Target, transcription antitermination protein NusB: MTQHEMRTIALQALYLANQSKTTDAEQVYERAKNALNLKSFPDYSKTLLEGILANKENLDSKLTSHLKKGWRLERLASIDRAILELGLYEMQNSKIIEPVAALNEALNLCDEFSSPKSKAFVNGVLANFVDRK

Starting nanobody (VHH), numbered sequentially along the chain: QVQLVESGGGLVQAGGSLRLSCAASGSNLSLYNVGWYRQAPGKQRDFLAVIKGIIKIEYADSVKGRFTISRDNAKNTAYLQMNSLKVEDTAVYYCAARLWGSSSETYWGQGTQVTVSS

Predicted complex (target, then binder):
Amino acid sequence: MTQHEMRTIALQALYLANQSKTTDAEQVYERAKNALNLKSFPDYSKTLLEGILANKENLDSKLTSHLKKGWRLERLASIDRAILELGLYEMQNSKIIEPVAALNEALNLCDEFSSPKSKAFVNGVLANFVDRK
Amino acid sequence: QVQLVESGGGLVQAGGSLRLSCAASGSNLSLYNVGWYRQAPGKQRDFLAVIKGIIKIEYADSVKGRFTISRDNAKNTAYLQMNSLKVEDTAVYYCAARLWGSSSETYWGQGTQVTVSS
């Protein structure tokens, strides 16, 4: 199973967590395993999901500071919010890919799950973090 | 690699319905974007519908409201419910699956013939 596949599993789990407003990683694991018909949750997918959920307030605060004036994360499409949170987490915390590569992976997720307009938006927000601020 | 086998095609009268099945083996279909396409004689392969993970479903305008794509993860099978069939829906129907990523290959089934008679 590739890193990209494990990233997409984590993304879909985060999407479910955001919709249900659940931050309990074990509850999210079980929901995601059932929704995706997985026998087990891959290790890197667990690492991403646990890290994002544990740091969600900090991630969301940083993302919000780079939105247009008056915009809030809650106004974004749920998938775009999840991509931003996962992308920022990897950019700032990954030991296996560099921030620019993590940004590019977030854009690939937009190509697969979202829209060209959303891709441009996600790029505009995440580019502010390339220097690991 | 995933392997796909379509079934459920056949001859149907205009206005009728058919349900196509796409049975997958060799991999968990829920890790794929799963879609349906068709190719009429002398035409290019046309997109009909796709399930993108658990996130969204998209349809071609030409089949919106008449066709419904679905997936049964426990059976590792995708479906295309086709209602209100028209003669112009006559084609070979293909199931397609693609892993996510820029270098991912699309896997195709062999196709199943649907013929709509007036």

All structures and binding effects described here were predicted by a model, and none was measured experimentally.

## Candidate 1: K52Y

With K52Y introduced in CDR2, the predicted affinity of the binder for NusB rose above that of the starting design. The original lysine had only grazed target residues Glu112 and Phe113, whereas the tyrosine packed against Phe113. An aromatic ring probably offered this phenylalanine a broader, less flexible partner than a lysine chain could. Other binder contacts shifted as well: Lys56 came to rest against Phe113, while Trp100 lost its packing there. K52Y was carried forward, and this candidate became the reference, the design on which further substitutions were made and judged.

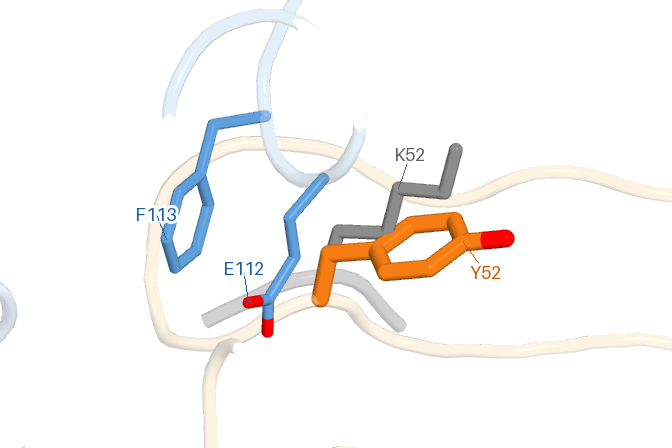
The K52Y substitution, with the old side chain in gray, the new one in orange, and target residues Glu112 and Phe113 in blue. In every panel, a dashed line is a polar contact in that particular model; some don't hold up in repeat predictions, and the text doesn't count them.

## Candidate 2: K56Y

For the K56Y variant, the interface was predicted to be far weaker than in the reference. Lys56, in the binder's CDR2, had lain against target Phe113 and formed a hydrogen bond to the backbone of target Ser114. Lysine suits such a role because its hydrocarbon chain can cover a ring while its amine reaches a backbone carbonyl. Tyrosine may have been unable to do both, although the variant could not be placed reliably enough to tell. Lys56 was retained.

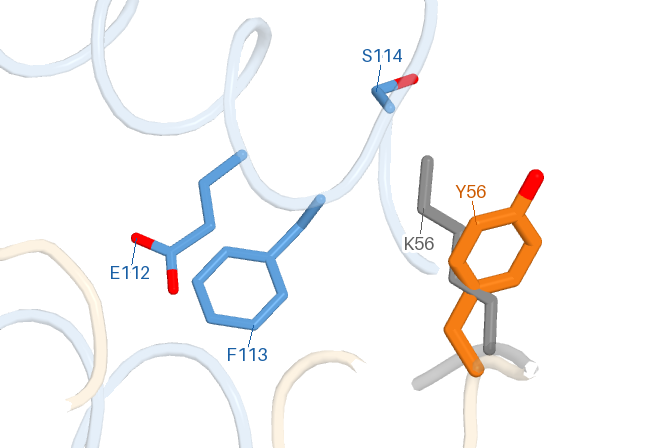
K56Y laid onto the reference pose, with target residues Glu112, Phe113 and Ser114.

## Candidate 3: I55L

The binder was changed by I55L in CDR2, and predicted binding was impaired. Ile55 had nestled among Gln12, Tyr15, Ile79 and Phe113 of the target. Leucine kept those partners, reached target Leu11 as well, and made a hydrogen bond from its backbone to Tyr15. Elsewhere, however, binder Lys56 lost its packing against Phe113, and binder framework residue Asn73 lost its packing against target Asn37. Accommodating the differently branched side chain may have shifted the binder enough to cost more than the local gains were worth. The reference was unchanged.

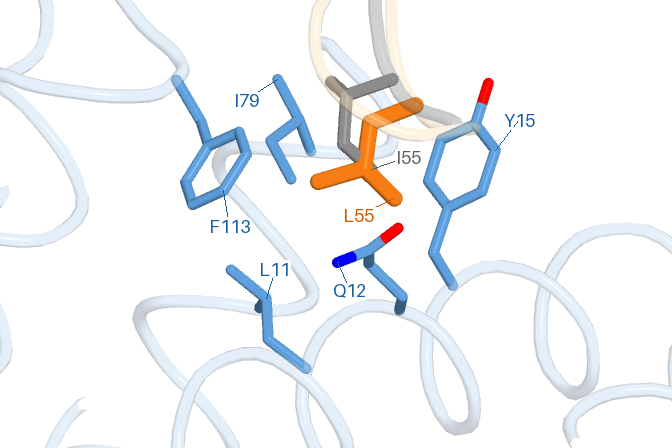
I55L among target residues Leu11, Gln12, Tyr15, Ile79 and Phe113.

## Candidate 4: G53Y

With G53Y introduced, the computed affinity fell sharply. Gly53 of the binder's CDR2 had made only glancing contact with target Gln12 and Phe113, and the tyrosine variant had no dependable binding pose. The glycine sat between binder Tyr52 and Ile54, both of which pressed against the target. A large ring may have lacked room there, or the loop may have needed a backbone shape that glycine adopts most easily. Gly53 stayed.

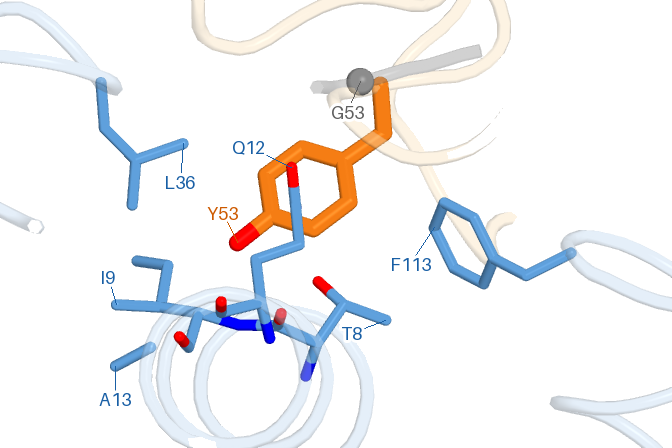
G53Y superimposed on the reference pose, with target residues including Gln12, Leu36 and Phe113.

## Candidate 5: G101H

For the G101H variant, modelled binding was much poorer. In the reference, Gly101 of CDR3 had hydrogen-bonded through its backbone to target Glu112. Such a bond brings the main chain close to the target, which is easiest when no side chain is in the way. Histidine plausibly obstructed that approach or altered the loop, but the variant's placement was too uncertain to reveal new contacts. The substitution was dropped.

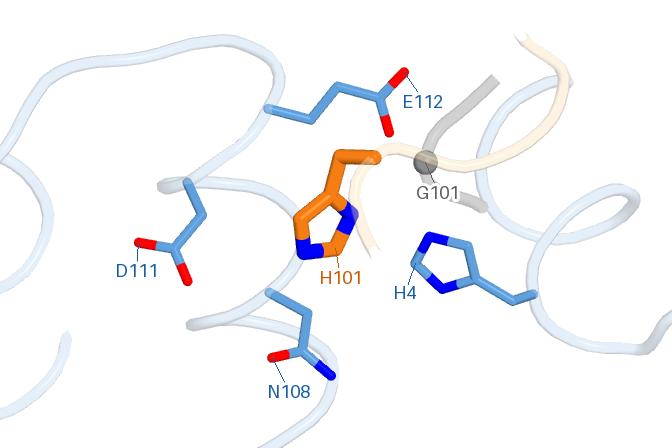
G101H laid onto the reference pose, with target residues His4, Asn108, Asp111 and Glu112.

## Candidate 6: N28V

The binder was changed by N28V in CDR1, and a loss of predicted affinity followed. Asn28 had formed a hydrogen bond to the backbone of Asn37, in a target loop. Valine, whose side chain cannot hydrogen-bond, merely brushed target Leu36 and Asn37. Binder Ile54 also lost its packing against target Ala35, and binder Trp100 exchanged contact with target Leu36 for contact with Phe113. Together these changes suggested that the asparagine helped hold the binder against the target's Ala35 to Asn37 stretch. Asn28 was kept.

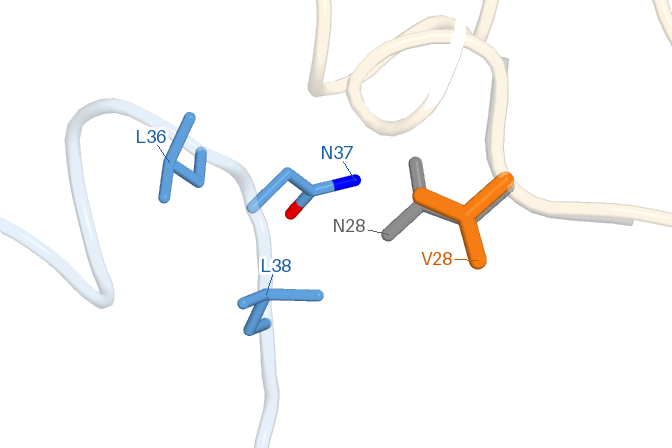
N28V beside target residues Leu36, Asn37 and Leu38.

## Candidate 7: I54N

With I54N introduced in CDR2, the expected affinity dropped steeply. Ile54 had packed against Gln12, Leu16, Ala35 and Leu36 of the target, and its backbone had hydrogen-bonded to Gln12. No trustworthy arrangement of the complex emerged with asparagine. This patch is largely nonpolar, so an amide would probably have given up its contacts with water for little return. The reference kept Ile54.

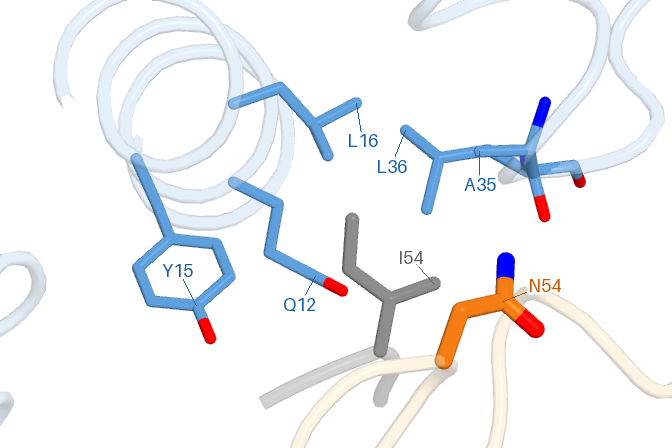
I54N overlaid on the reference pose, with target residues Gln12, Tyr15, Leu16, Ala35 and Leu36.

## Candidate 8: G101F

For the G101F variant, the interface was computed to be far weaker. As with histidine at this CDR3 position, the binder could not be positioned with confidence, leaving no evidence that the backbone hydrogen bond to target Glu112 survived. A polar ring and a nonpolar ring had now fared alike, which pointed to bulk or the loss of glycine's flexibility as a likelier cause than polarity. Gly101 remained.

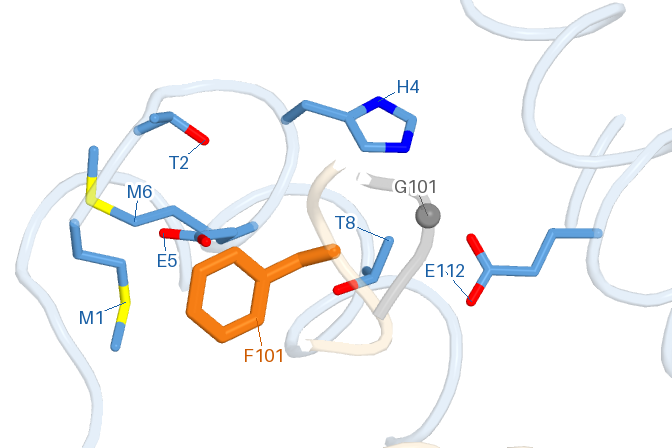
G101F laid onto the reference pose, with target residues including His4, Glu5, Thr8 and Glu112.

## Candidate 9: N28D

The binder was changed by N28D, and predicted binding suffered severely. The hydrogen bond from this CDR1 position to the backbone of target Asn37 could no longer be assessed, because the variant had no reliable pose. Aspartate has nearly the shape of asparagine, but it is negatively charged and lacks the amide hydrogen-bond donor. If Asn28 donated to a backbone carbonyl, valine would simply have removed the bond, whereas aspartate would also have set a charge against that oxygen. This could explain the larger penalty. Asn28 was again retained.

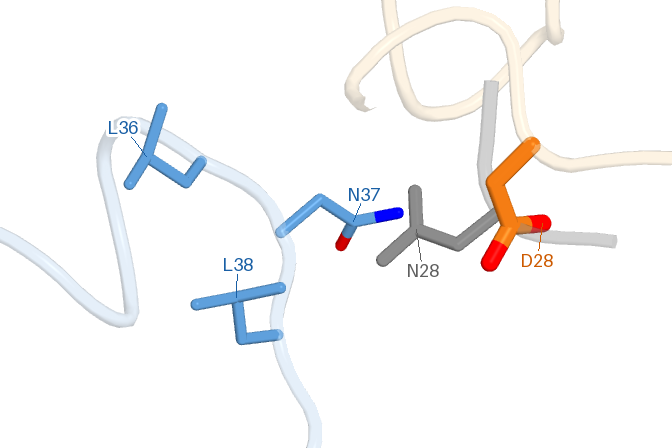
N28D near target residues Leu36, Asn37 and Leu38.

## Candidate 10: N33T

With N33T introduced in CDR1, the modelled affinity fell. Asn33 had hydrogen-bonded to target Glu112, while threonine made no lasting contact with the target. Threonine can also donate a hydrogen bond, but its shorter side chain probably could not reach the carboxylate. As in the N28V candidate, binder Trp100 gained packing against target Phe113 and lost it against Leu36. The substitution was not carried forward.

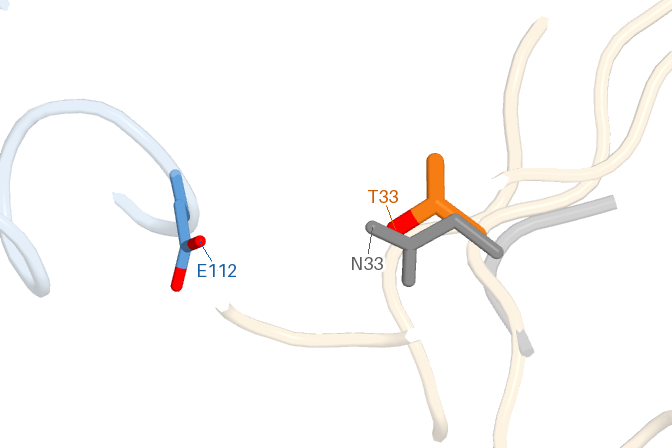
N33T with target residue Glu112.

## Candidate 11: I54Y

For the I54Y variant, predicted binding was far worse. Isoleucine at this CDR2 position had fitted against target Gln12, Leu16, Ala35 and Leu36, whereas the tyrosine variant found no convincing position on the target. Tyrosine has ample nonpolar surface, but it is longer, flatter and tipped with a hydroxyl. Taken with I54N, the result suggested that the site needed both nonpolar character and a compact shape. Ile54 stayed in the reference.

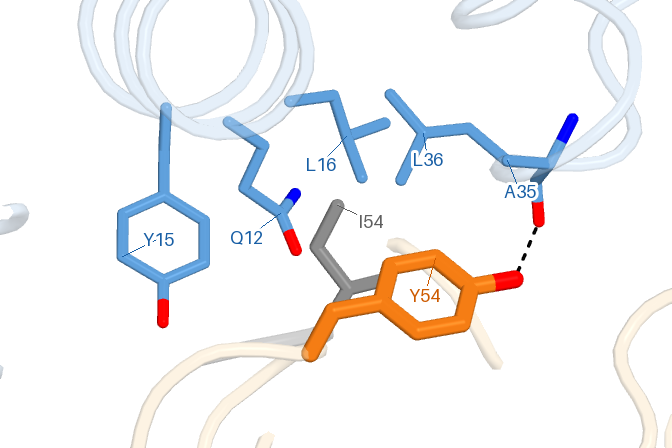
I54Y with target residues Gln12, Tyr15, Leu16, Ala35 and Leu36.

## Candidate 12: S30G

The binder was changed by S30G in CDR1, and predicted binding was enhanced. Ser30 had formed a hydrogen bond to the backbone of target Leu36. Glycine gave up that bond and only skimmed the same residue, so the contacts did not explain the gain. Extra backbone freedom may have let the loop settle more comfortably, but that was conjecture. This candidate, carrying K52Y/S30G, became the reference.

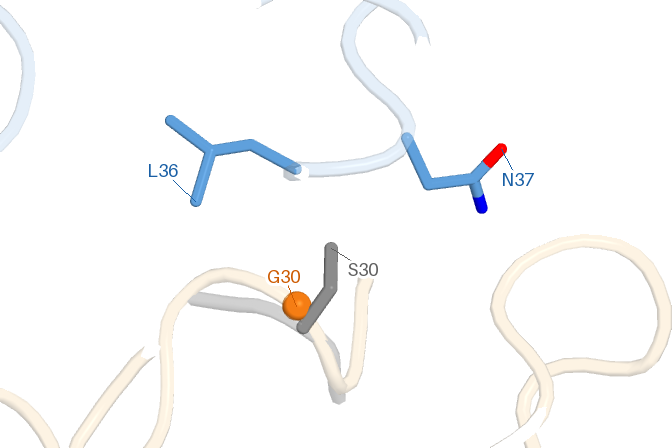
S30G beside target residues Leu36 and Asn37.

## Candidate 13: Y52R

With Y52R introduced in CDR2, the computed affinity fell far below that of the new reference. The substitution removed the ring that had rested against target Phe113, and the resulting complex was too uncertain to assign contacts to arginine. Both lysine and arginine had now done worse than tyrosine, consistent with aromatic packing being worth more here than a positive charge near target Glu112. Charge alone was unlikely to explain the loss of a defined pose, since the starting design had one with lysine. Tyr52 was kept.

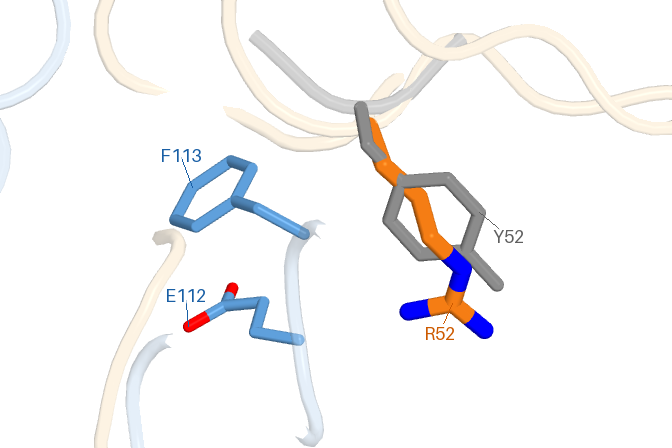
Y52R superimposed on the reference pose, with target residues Glu112 and Phe113.

## Candidate 14: L99R

For the L99R variant, the interface was predicted to be much stronger. Leu99, in CDR3, had made only marginal contact with target Glu5 in the reference. Arginine packed against that glutamate and formed a salt bridge with it. The gain most likely came from replacing a nonpolar group beside an exposed acid with a long side chain of opposite charge. The reference now carried K52Y/S30G/L99R.

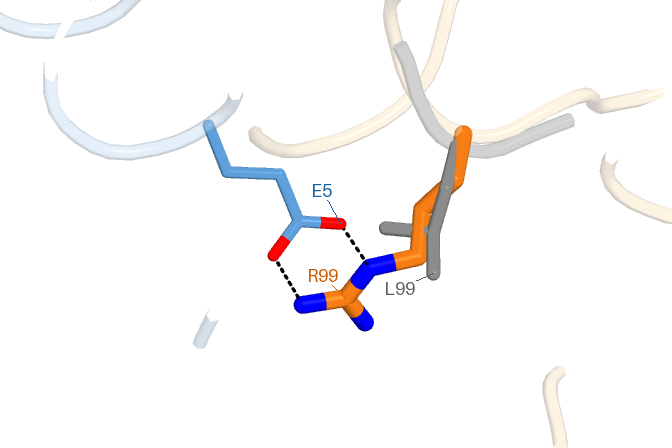
L99R with target residue Glu5.

## Candidate 15: W100P

The binder was changed by W100P in CDR3, and predicted binding improved. In the current reference, Trp100 had spread across Thr8, Ile9, Gln12, Leu36 and Phe113 of the target. Proline kept only the packing against Thr8, but binder Lys56 gained a hydrogen bond to the backbone of target Asp111 and packing against target Ser114. Removing the bulky indole may have let CDR2 sit closer, and proline may also have steadied the loop between binder Arg99 and Gly101. The result could not separate these explanations. W100P was carried forward.

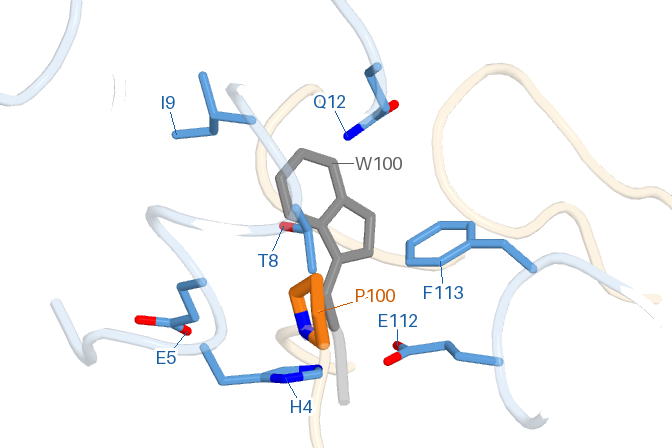
W100P with target residues including Thr8, Ile9, Gln12 and Phe113.

## The resulting design

The best design overall carried S30G/K52Y/L99R/W100P. It was predicted to bind far better than the starting nanobody, and its interface was modelled with confidence.

Final sequence: QVQLVESGGGLVQAGGSLRLSCAASGSNLGLYNVGWYRQAPGKQRDFLAVIYGIIKIEYADSVKGRFTISRDNAKNTAYLQMNSLKVEDTAVYYCAARRPGSSSETYWGQGTQVTVSS

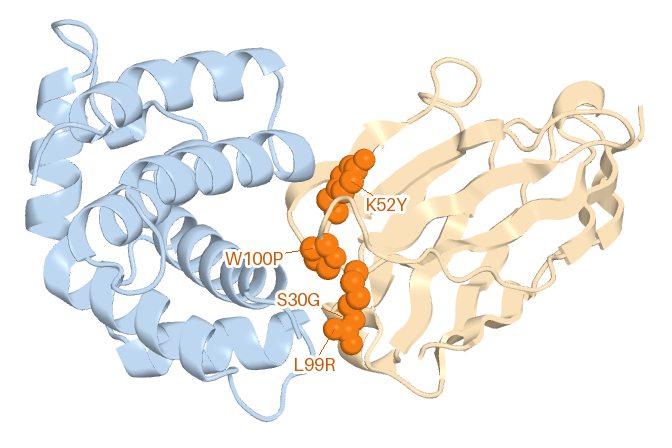
The whole final complex, with the target in pale blue, the binder in pale orange, and the side chains that differ from the start as orange spheres.

## What the predictions favored

The predictions favored a nonpolar core supplied by CDR2. Binder Tyr52 presented a ring to target Glu112 and Phe113, Ile54 covered target Gln12 and Leu16, and Ile55 fitted among target Gln12, Tyr15, Ile79 and Phe113. Binder Lys56 extended this core by lying against Phe113 and hydrogen-bonding to the target backbone at Asp111, Glu112 and Ser114.

Around the core, they favored well-matched polar groups: binder Arg99 opposite target Glu5, Asn33 reaching target Glu112, and Asn28 bonding to the target backbone at Leu36 and Asn37. In the final model, binder Asn73 also bonded to target Ala35 and Asn37, and binder Leu31 packed against target Met1 and Leu38, although neither position was varied. Small residues were preferred elsewhere in the binder's loops, with glycine at 30, 53 and 101 and proline at 100.

The binder changes to avoid, on these predictions, were rings at 53, 54, 56 or 101, a polar amide at 54, a basic residue in place of Tyr52, and replacements of Asn28 or Asn33 that forfeited their hydrogen bonds, above all an acid at 28. Even leucine at 55 was disfavored despite its added local contacts, so a substitution was best judged by its effect on the whole interface.